The target was a histone-like protein, or possibly a single domain of it, and the binder was a nanobody (VHH).

Target sequence: MARKLMQRNVTSTKVEFSEVIVQDGAPTIVPCEPVVLTGKLSEEKALSAIKRKNPDKNVVVTNVSHETALYTMPVDKFIELADKSTQA

Starting nanobody: EVQLVESGGGVVQPGGSLRLSCAASGFTIIVYLMSWVRQAPGKGPEWVSSIIAADGITYYADSVKGRFTISRDNSKNTLYLQMNSLRPEDTALYYCAREPTPEPPGRDKSSQGTLVTVSS

Numbering runs sequentially along each chain rather than by an antibody scheme. The target's site combined a largely hydrophobic strand surface, including V20, V22, P27, I29, V60 and V61, with a helical edge bearing E43, E44, L47 and K51. All structures and outcomes here were predicted by a model, and none was checked by experiment.

At the start, binder T28, I30, V31 and Y32 lay along the helical edge, and the backbone of V31 formed a hydrogen bond with that of target V61. Binder L33, W47, I52, Y59 and P100 covered the strands, while binder D55 made a salt bridge with target K51. Every replacement below was made in the binder, and each trial was compared with the current lead, the best design up to that point.

## Trial 1: T28N+P102S

T28N+P102S made the nanobody more likely to bind, by the model, and became the current lead. Binder T28 had made side-chain and backbone hydrogen bonds to target E43, whereas asparagine only brushed E43 and E44. Position 102 had no lasting target contact as either proline or serine. The contacts did not explain the gain, and neither replacement could be credited alone.

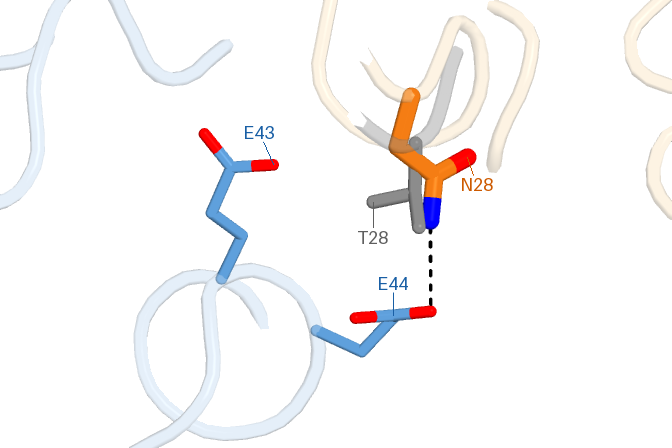
T28N is shown beside target E43 and E44, with the old side chain gray, the new one orange and the target's residues blue. Throughout, dashed lines are the polar contacts of just the one model drawn; only those that persist from model to model count as bonds in the text.

## Trial 2: I52L

I52L was expected to give a weaker binder and was dropped. Isoleucine had rested against target V20 and V60. Leucine lay against the polar target N58 instead, while binder L33 picked up target I29. The two side chains are the same size but branch at different carbons, so leucine may have fitted the valines less closely.

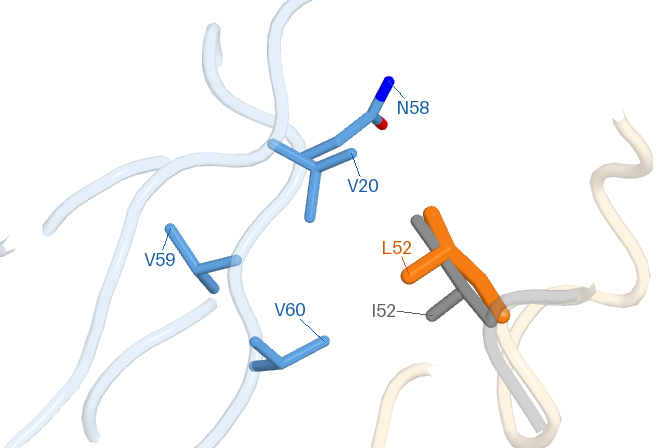
I52L is shown with target V20, N58, V59 and V60.

## Trial 3: Y59I

With Y59I, the model rated binding far less likely, and the current lead stood. The tyrosine had spread across target V20, V22 and P27. The variant could not be placed on the target with confidence, so its contacts were unknown. A smaller, branched side chain probably could not cover this patch as a flat aromatic ring did.

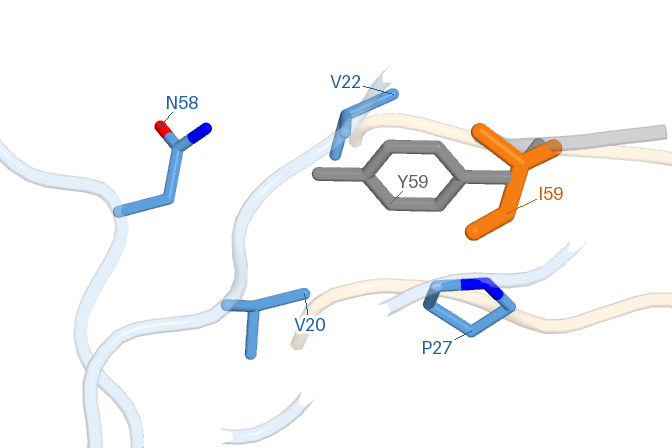
Y59I is shown with target V20, V22, P27 and N58.

## Trial 4: N28S+V31A+S102P

N28S+V31A+S102P gave a stronger predicted binder and was carried forward. Serine at 28 restored the backbone hydrogen bond to target E43. Alanine at 31 gave up valine's contacts with target E44 and L47 but stayed against E43 and V61, keeping the backbone bond to V61. The restored proline at 102 had no stable contact.

Elsewhere, binder E99 gained target I29 and binder P100 gained target P27, while binder Y59 lost target V20. Small side chains may have let the loop settle beside the helix, although no single replacement was isolated.

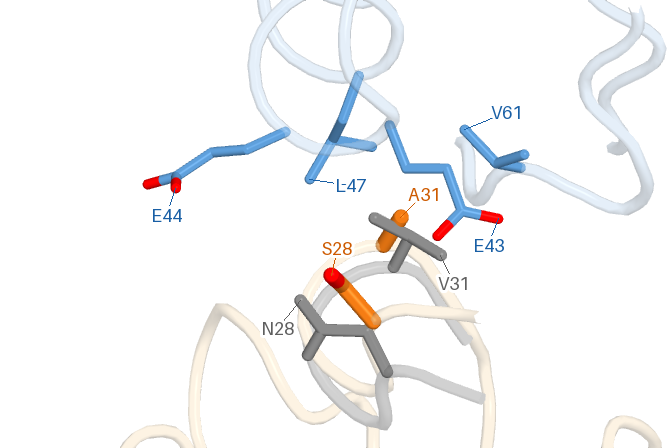
V31A and N28S are shown with target E43, E44, L47 and V61.

## Trial 5: R98L

R98L lowered the modelled likelihood of binding and was not kept. Arginine had made only glancing contact with target E43, T62 and N63, and leucine made none that persisted. Binder L33 also lost a contact with target P27. A positive charge near the acidic E43 may have helped, or arginine may have supported the binder's own loops.

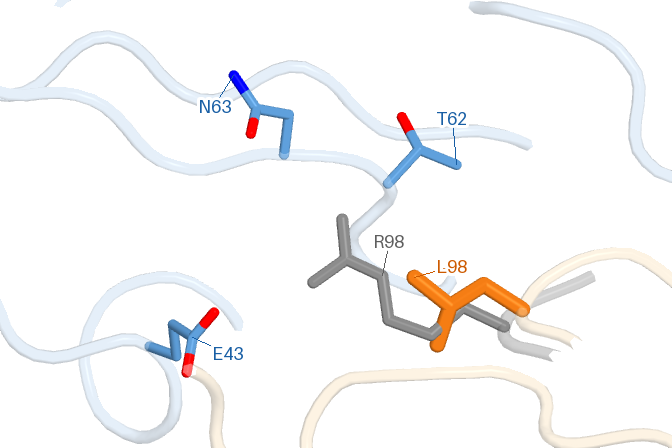
R98L is shown with target E43, T62 and N63.

## Trial 6: P100T

The P100T variant was expected to bind more strongly and became the current lead. Proline had sat against target P27 and I29, whereas threonine only skimmed I29 and T62. Binder L33 and E99 lost target P27 and I29, respectively. In exchange, binder Y59 regained target V20 and binder P102 reached target P31. Proline restricts the backbone, so removing it may have allowed a better overall fit despite less contact at position 100 itself.

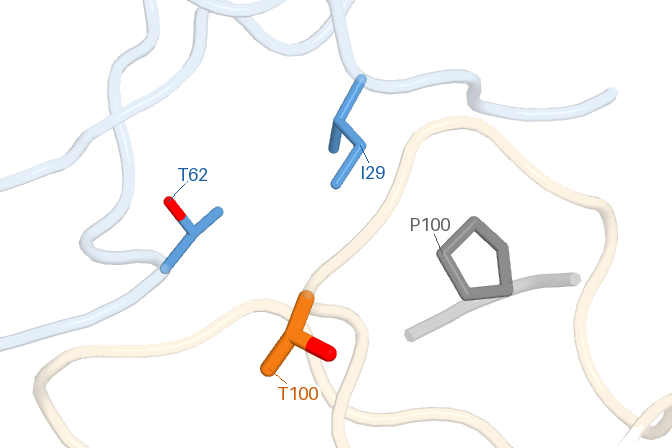
P100T is shown with target I29 and T62, with the old binder laid onto the new pose.

## Trial 7: Y59T+R98Q+P102I

By the model, Y59T+R98Q+P102I was far less likely to bind, and it was discarded. Threonine at 59 only grazed target V22, Q23, G25 and P27, in place of tyrosine's close fit on the strands. Glutamine at 98 lost arginine's faint contact with target E43, while isoleucine at 102 still met target P31.

Binder L33, W47 and S50 gained target I29, G25 and P27, respectively, and binder I52 lost target V60. Losing the ring at 59 and the charge at 98 could both have contributed, as trials 3 and 5 suggested.

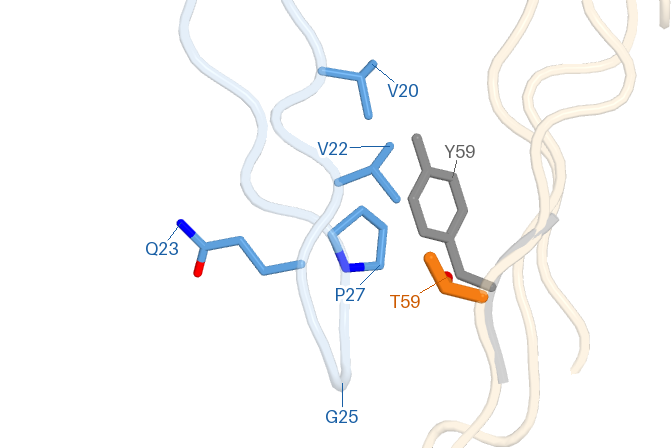
Y59T is shown with target V20, V22, Q23, G25 and P27.

## Trial 8: S28H

S28H left predicted binding about the same, so serine stayed. Histidine kept the backbone hydrogen bond to target E43 and added one from its side chain. A new hydrogen bond often brings little net benefit, because both partners must give up bonds to water, and that may have applied here.

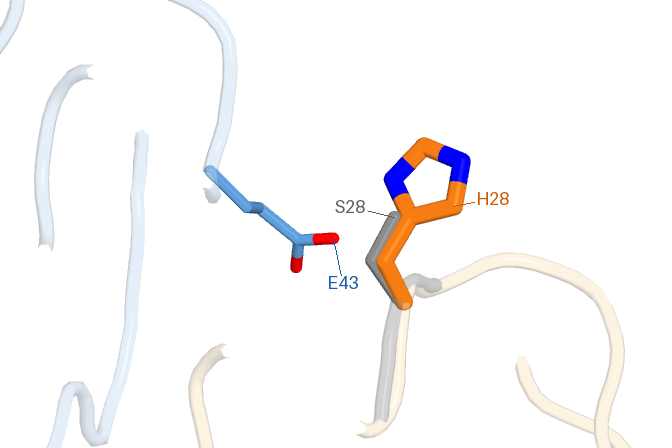
S28H is shown with target E43.

## Trial 9: Y59F+P102E

Y59F+P102E yielded a weaker predicted binder and was set aside. Phenylalanine covered target V20, V22 and P27 as tyrosine had. Glutamate at 102 lost proline's contact with target P31, although binder T101 came against target I29 and P31. The contacts pointed to a charged residue suiting this nonpolar spot poorly, but the trial did not separate the two replacements.

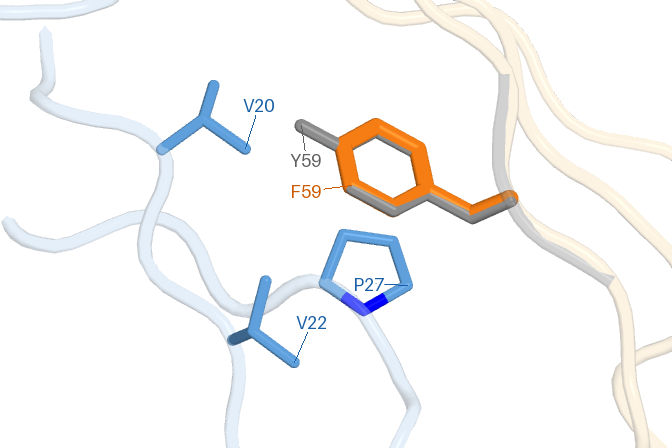
Y59F is shown with target V20, V22 and P27.

## Trial 10: Y32M+T101F

After Y32M+T101F, the design was expected to be a far weaker binder, and neither replacement was kept. Binder Y32 had hydrogen-bonded to target E43 and nestled against E43, V61 and T62. Methionine made only light contact with target V60, V61 and T62. Position 101 stayed at the fringe of target I29 with either side chain.

Binder A31 lost its packing against target E43 and V61, binder L33 moved from target V60 to P27 and I29, and binder I52 gained target N58. The ring at 32 may have braced the whole loop, though the added bulk at 101 could also have mattered.

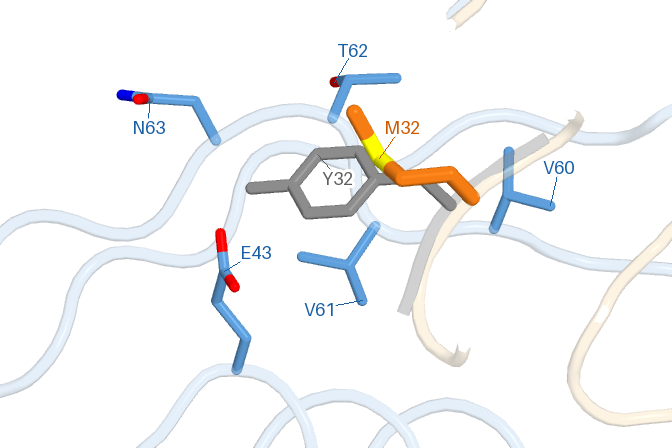
Y32M is shown with target E43, V60, V61, T62 and N63.

## Trial 11: E99T

E99T was about as likely to bind as the current lead, by the model, and was not adopted. Glutamate had lightly touched target I29, V61 and T62, while threonine fitted against I29. Its methyl group suits a hydrophobic neighbour, but the closer contact brought no clear advantage.

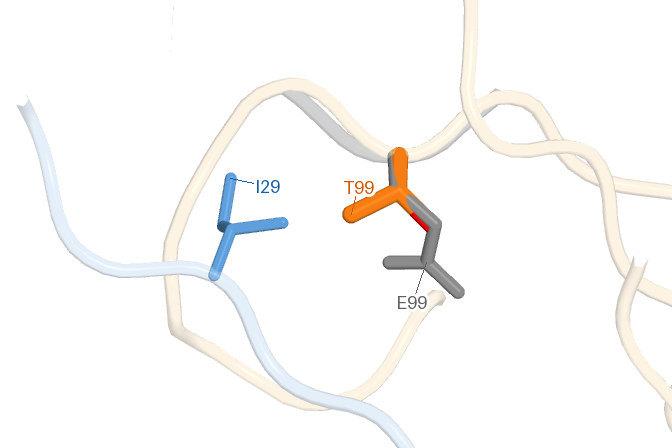
E99T is shown with target I29.

## Trial 12: F27Y

F27Y made no appreciable difference to predicted binding, and phenylalanine remained. Both rings had only marginal contact with target E43, and the added hydroxyl found no hydrogen-bond partner on the target.

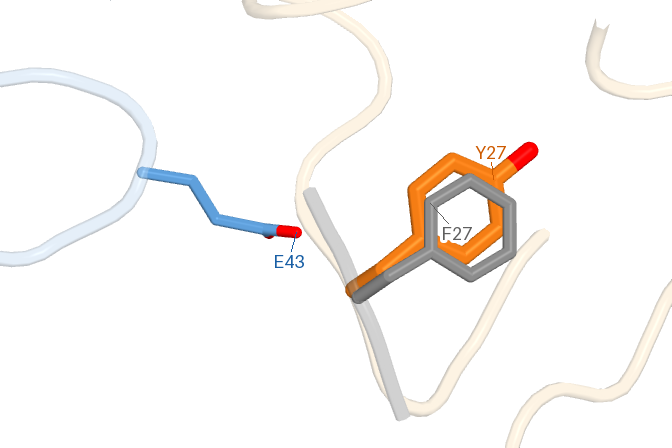
F27Y is shown with target E43.

## Trial 13: F27R

F27R was less likely to bind, according to the model, and was rejected. Where phenylalanine had scarcely reached target E43, arginine formed a salt bridge with it. Binder A31 gained target L47, but binder S28 lost its backbone hydrogen bond to E43. An aromatic residue at 27 often supports this nanobody loop from within, so the salt bridge may have come at the cost of loop shape.

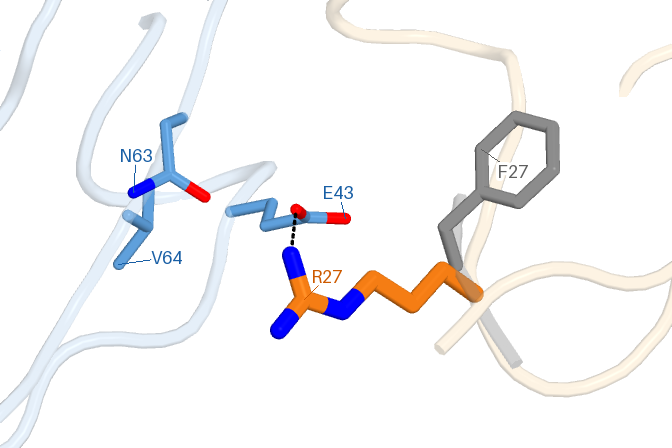
F27R is shown with target E43, N63 and V64.

## Trial 14: I30Y

With I30Y, expected binding was essentially unchanged, and isoleucine was retained. Tyrosine kept isoleucine's contact with target E44 and extended to L47, while binder S28 gained a hydrogen bond to E44. Position 30 apparently had room for a large residue without needing one.

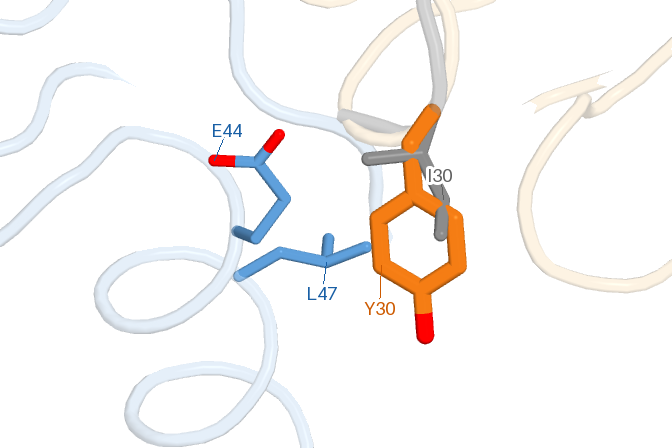
I30Y is shown with target E44 and L47.

## Trial 15: A31M

A31M produced a far weaker predicted binder, leaving the current lead in place. Methionine kept alanine's contacts with target E43 and V61, including the backbone bond, and added L47. However, binder S28 and Y32 both lost their hydrogen bonds to E43, and Y32 no longer lay against it. Binder L33 gained target P27 and I29, and binder I52 gained target N58. The long side chain probably pushed its neighbours away from the helix.

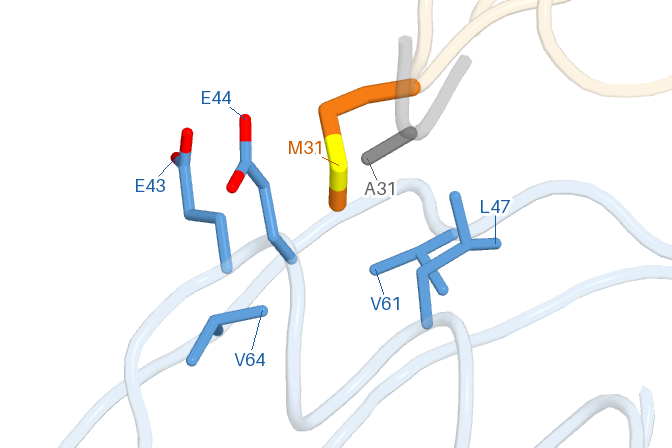
A31M is shown with target E43, E44, L47, V61 and V64.

## Trial 16: Y32F+Y59F

Y32F+Y59F came out roughly level with the current lead in predicted binding and was not carried forward. Binder F32 lost the hydrogen bond to target E43 but still lay against E43, V61 and T62. Binder F59 still covered target V20, V22 and P27. The rings therefore seemed to matter more than their hydroxyls, which also made P102E the likelier cause of the decline in trial 9.

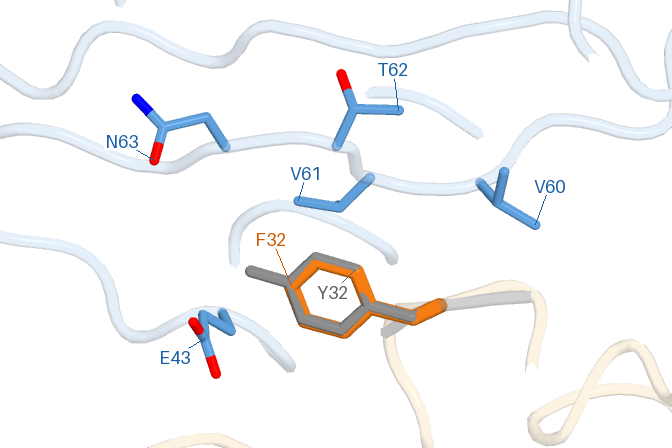
Y32F is shown with target E43, V60, V61, T62 and N63.

## Trial 17: S28R+I52L

For S28R+I52L, the model expected much the same binding, and the current lead was kept. Arginine preserved the backbone hydrogen bond to target E43. Leucine held target V20 but lost V60, while binder L33 gained target P27 and binder Y59 lost target V20. I52L alone had been unfavourable in trial 2, so either arginine offset it or the intervening replacements made it easier to accommodate.

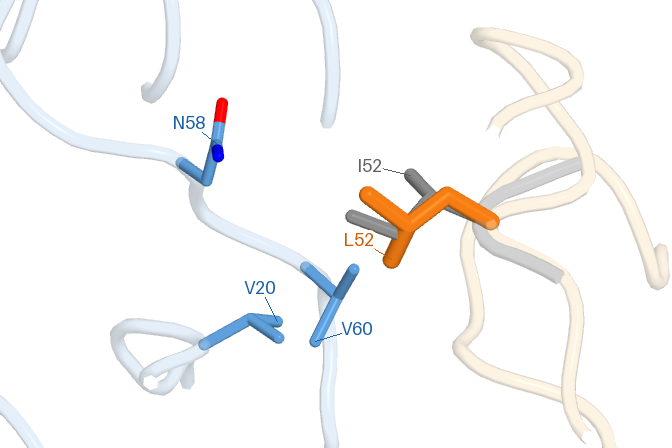
I52L is shown with target V20, N58 and V60.

## The final design

The best design was the lead from trial 6, which differed from the start by T28S+V31A+P100T. It was expected to be a far stronger binder than the starting nanobody, and its interface was predicted with confidence.

Final nanobody: EVQLVESGGGVVQPGGSLRLSCAASGFSIIAYLMSWVRQAPGKGPEWVSSIIAADGITYYADSVKGRFTISRDNSKNTLYLQMNSLRPEDTALYYCARETTPEPPGRDKSSQGTLVTVSS

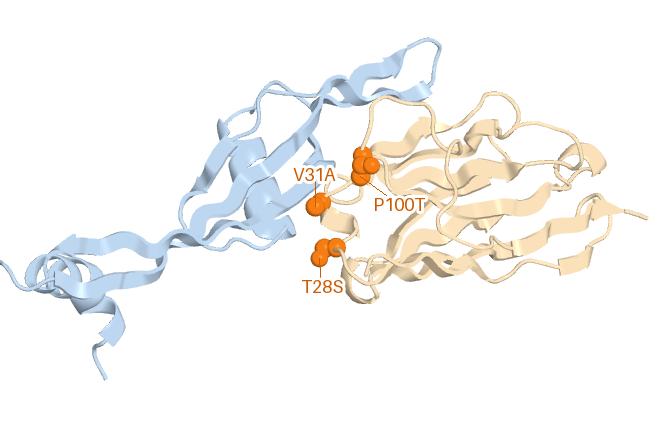
The whole final complex is shown with the target pale blue, the binder pale orange and the side chains that differ from the start as orange spheres.

## What this target wants from a binder

The predictions favoured aromatic rings at binder position 32, against target E43, V61 and T62, and at 59, across target V20, V22 and P27. Tyrosine or phenylalanine served, while every variant lacking either ring fared far worse. They also favoured a small residue at binder 31, with its backbone bonded to target V61. Serine or histidine at binder 28 kept the backbone bond to target E43 with similar results, and positions 30 and 99 tolerated the replacements tried.

Around this core, the preferred design placed hydrophobic binder residues on the strands: L33 and I52 on target V20 and V60, W47 on target A26 and P27, and P102 on target P31. Binder D55 paired with target K51, though it was never varied, and neither were L33 and W47. The model also preferred threonine to proline at binder 100.

The predictions argued against a long side chain at 31, replacing the aromatic residue at 27 with arginine, removing R98 and, less certainly, a negative charge at 102. Added contacts were not enough to improve a design, especially when they displaced those the binder already made with target E43.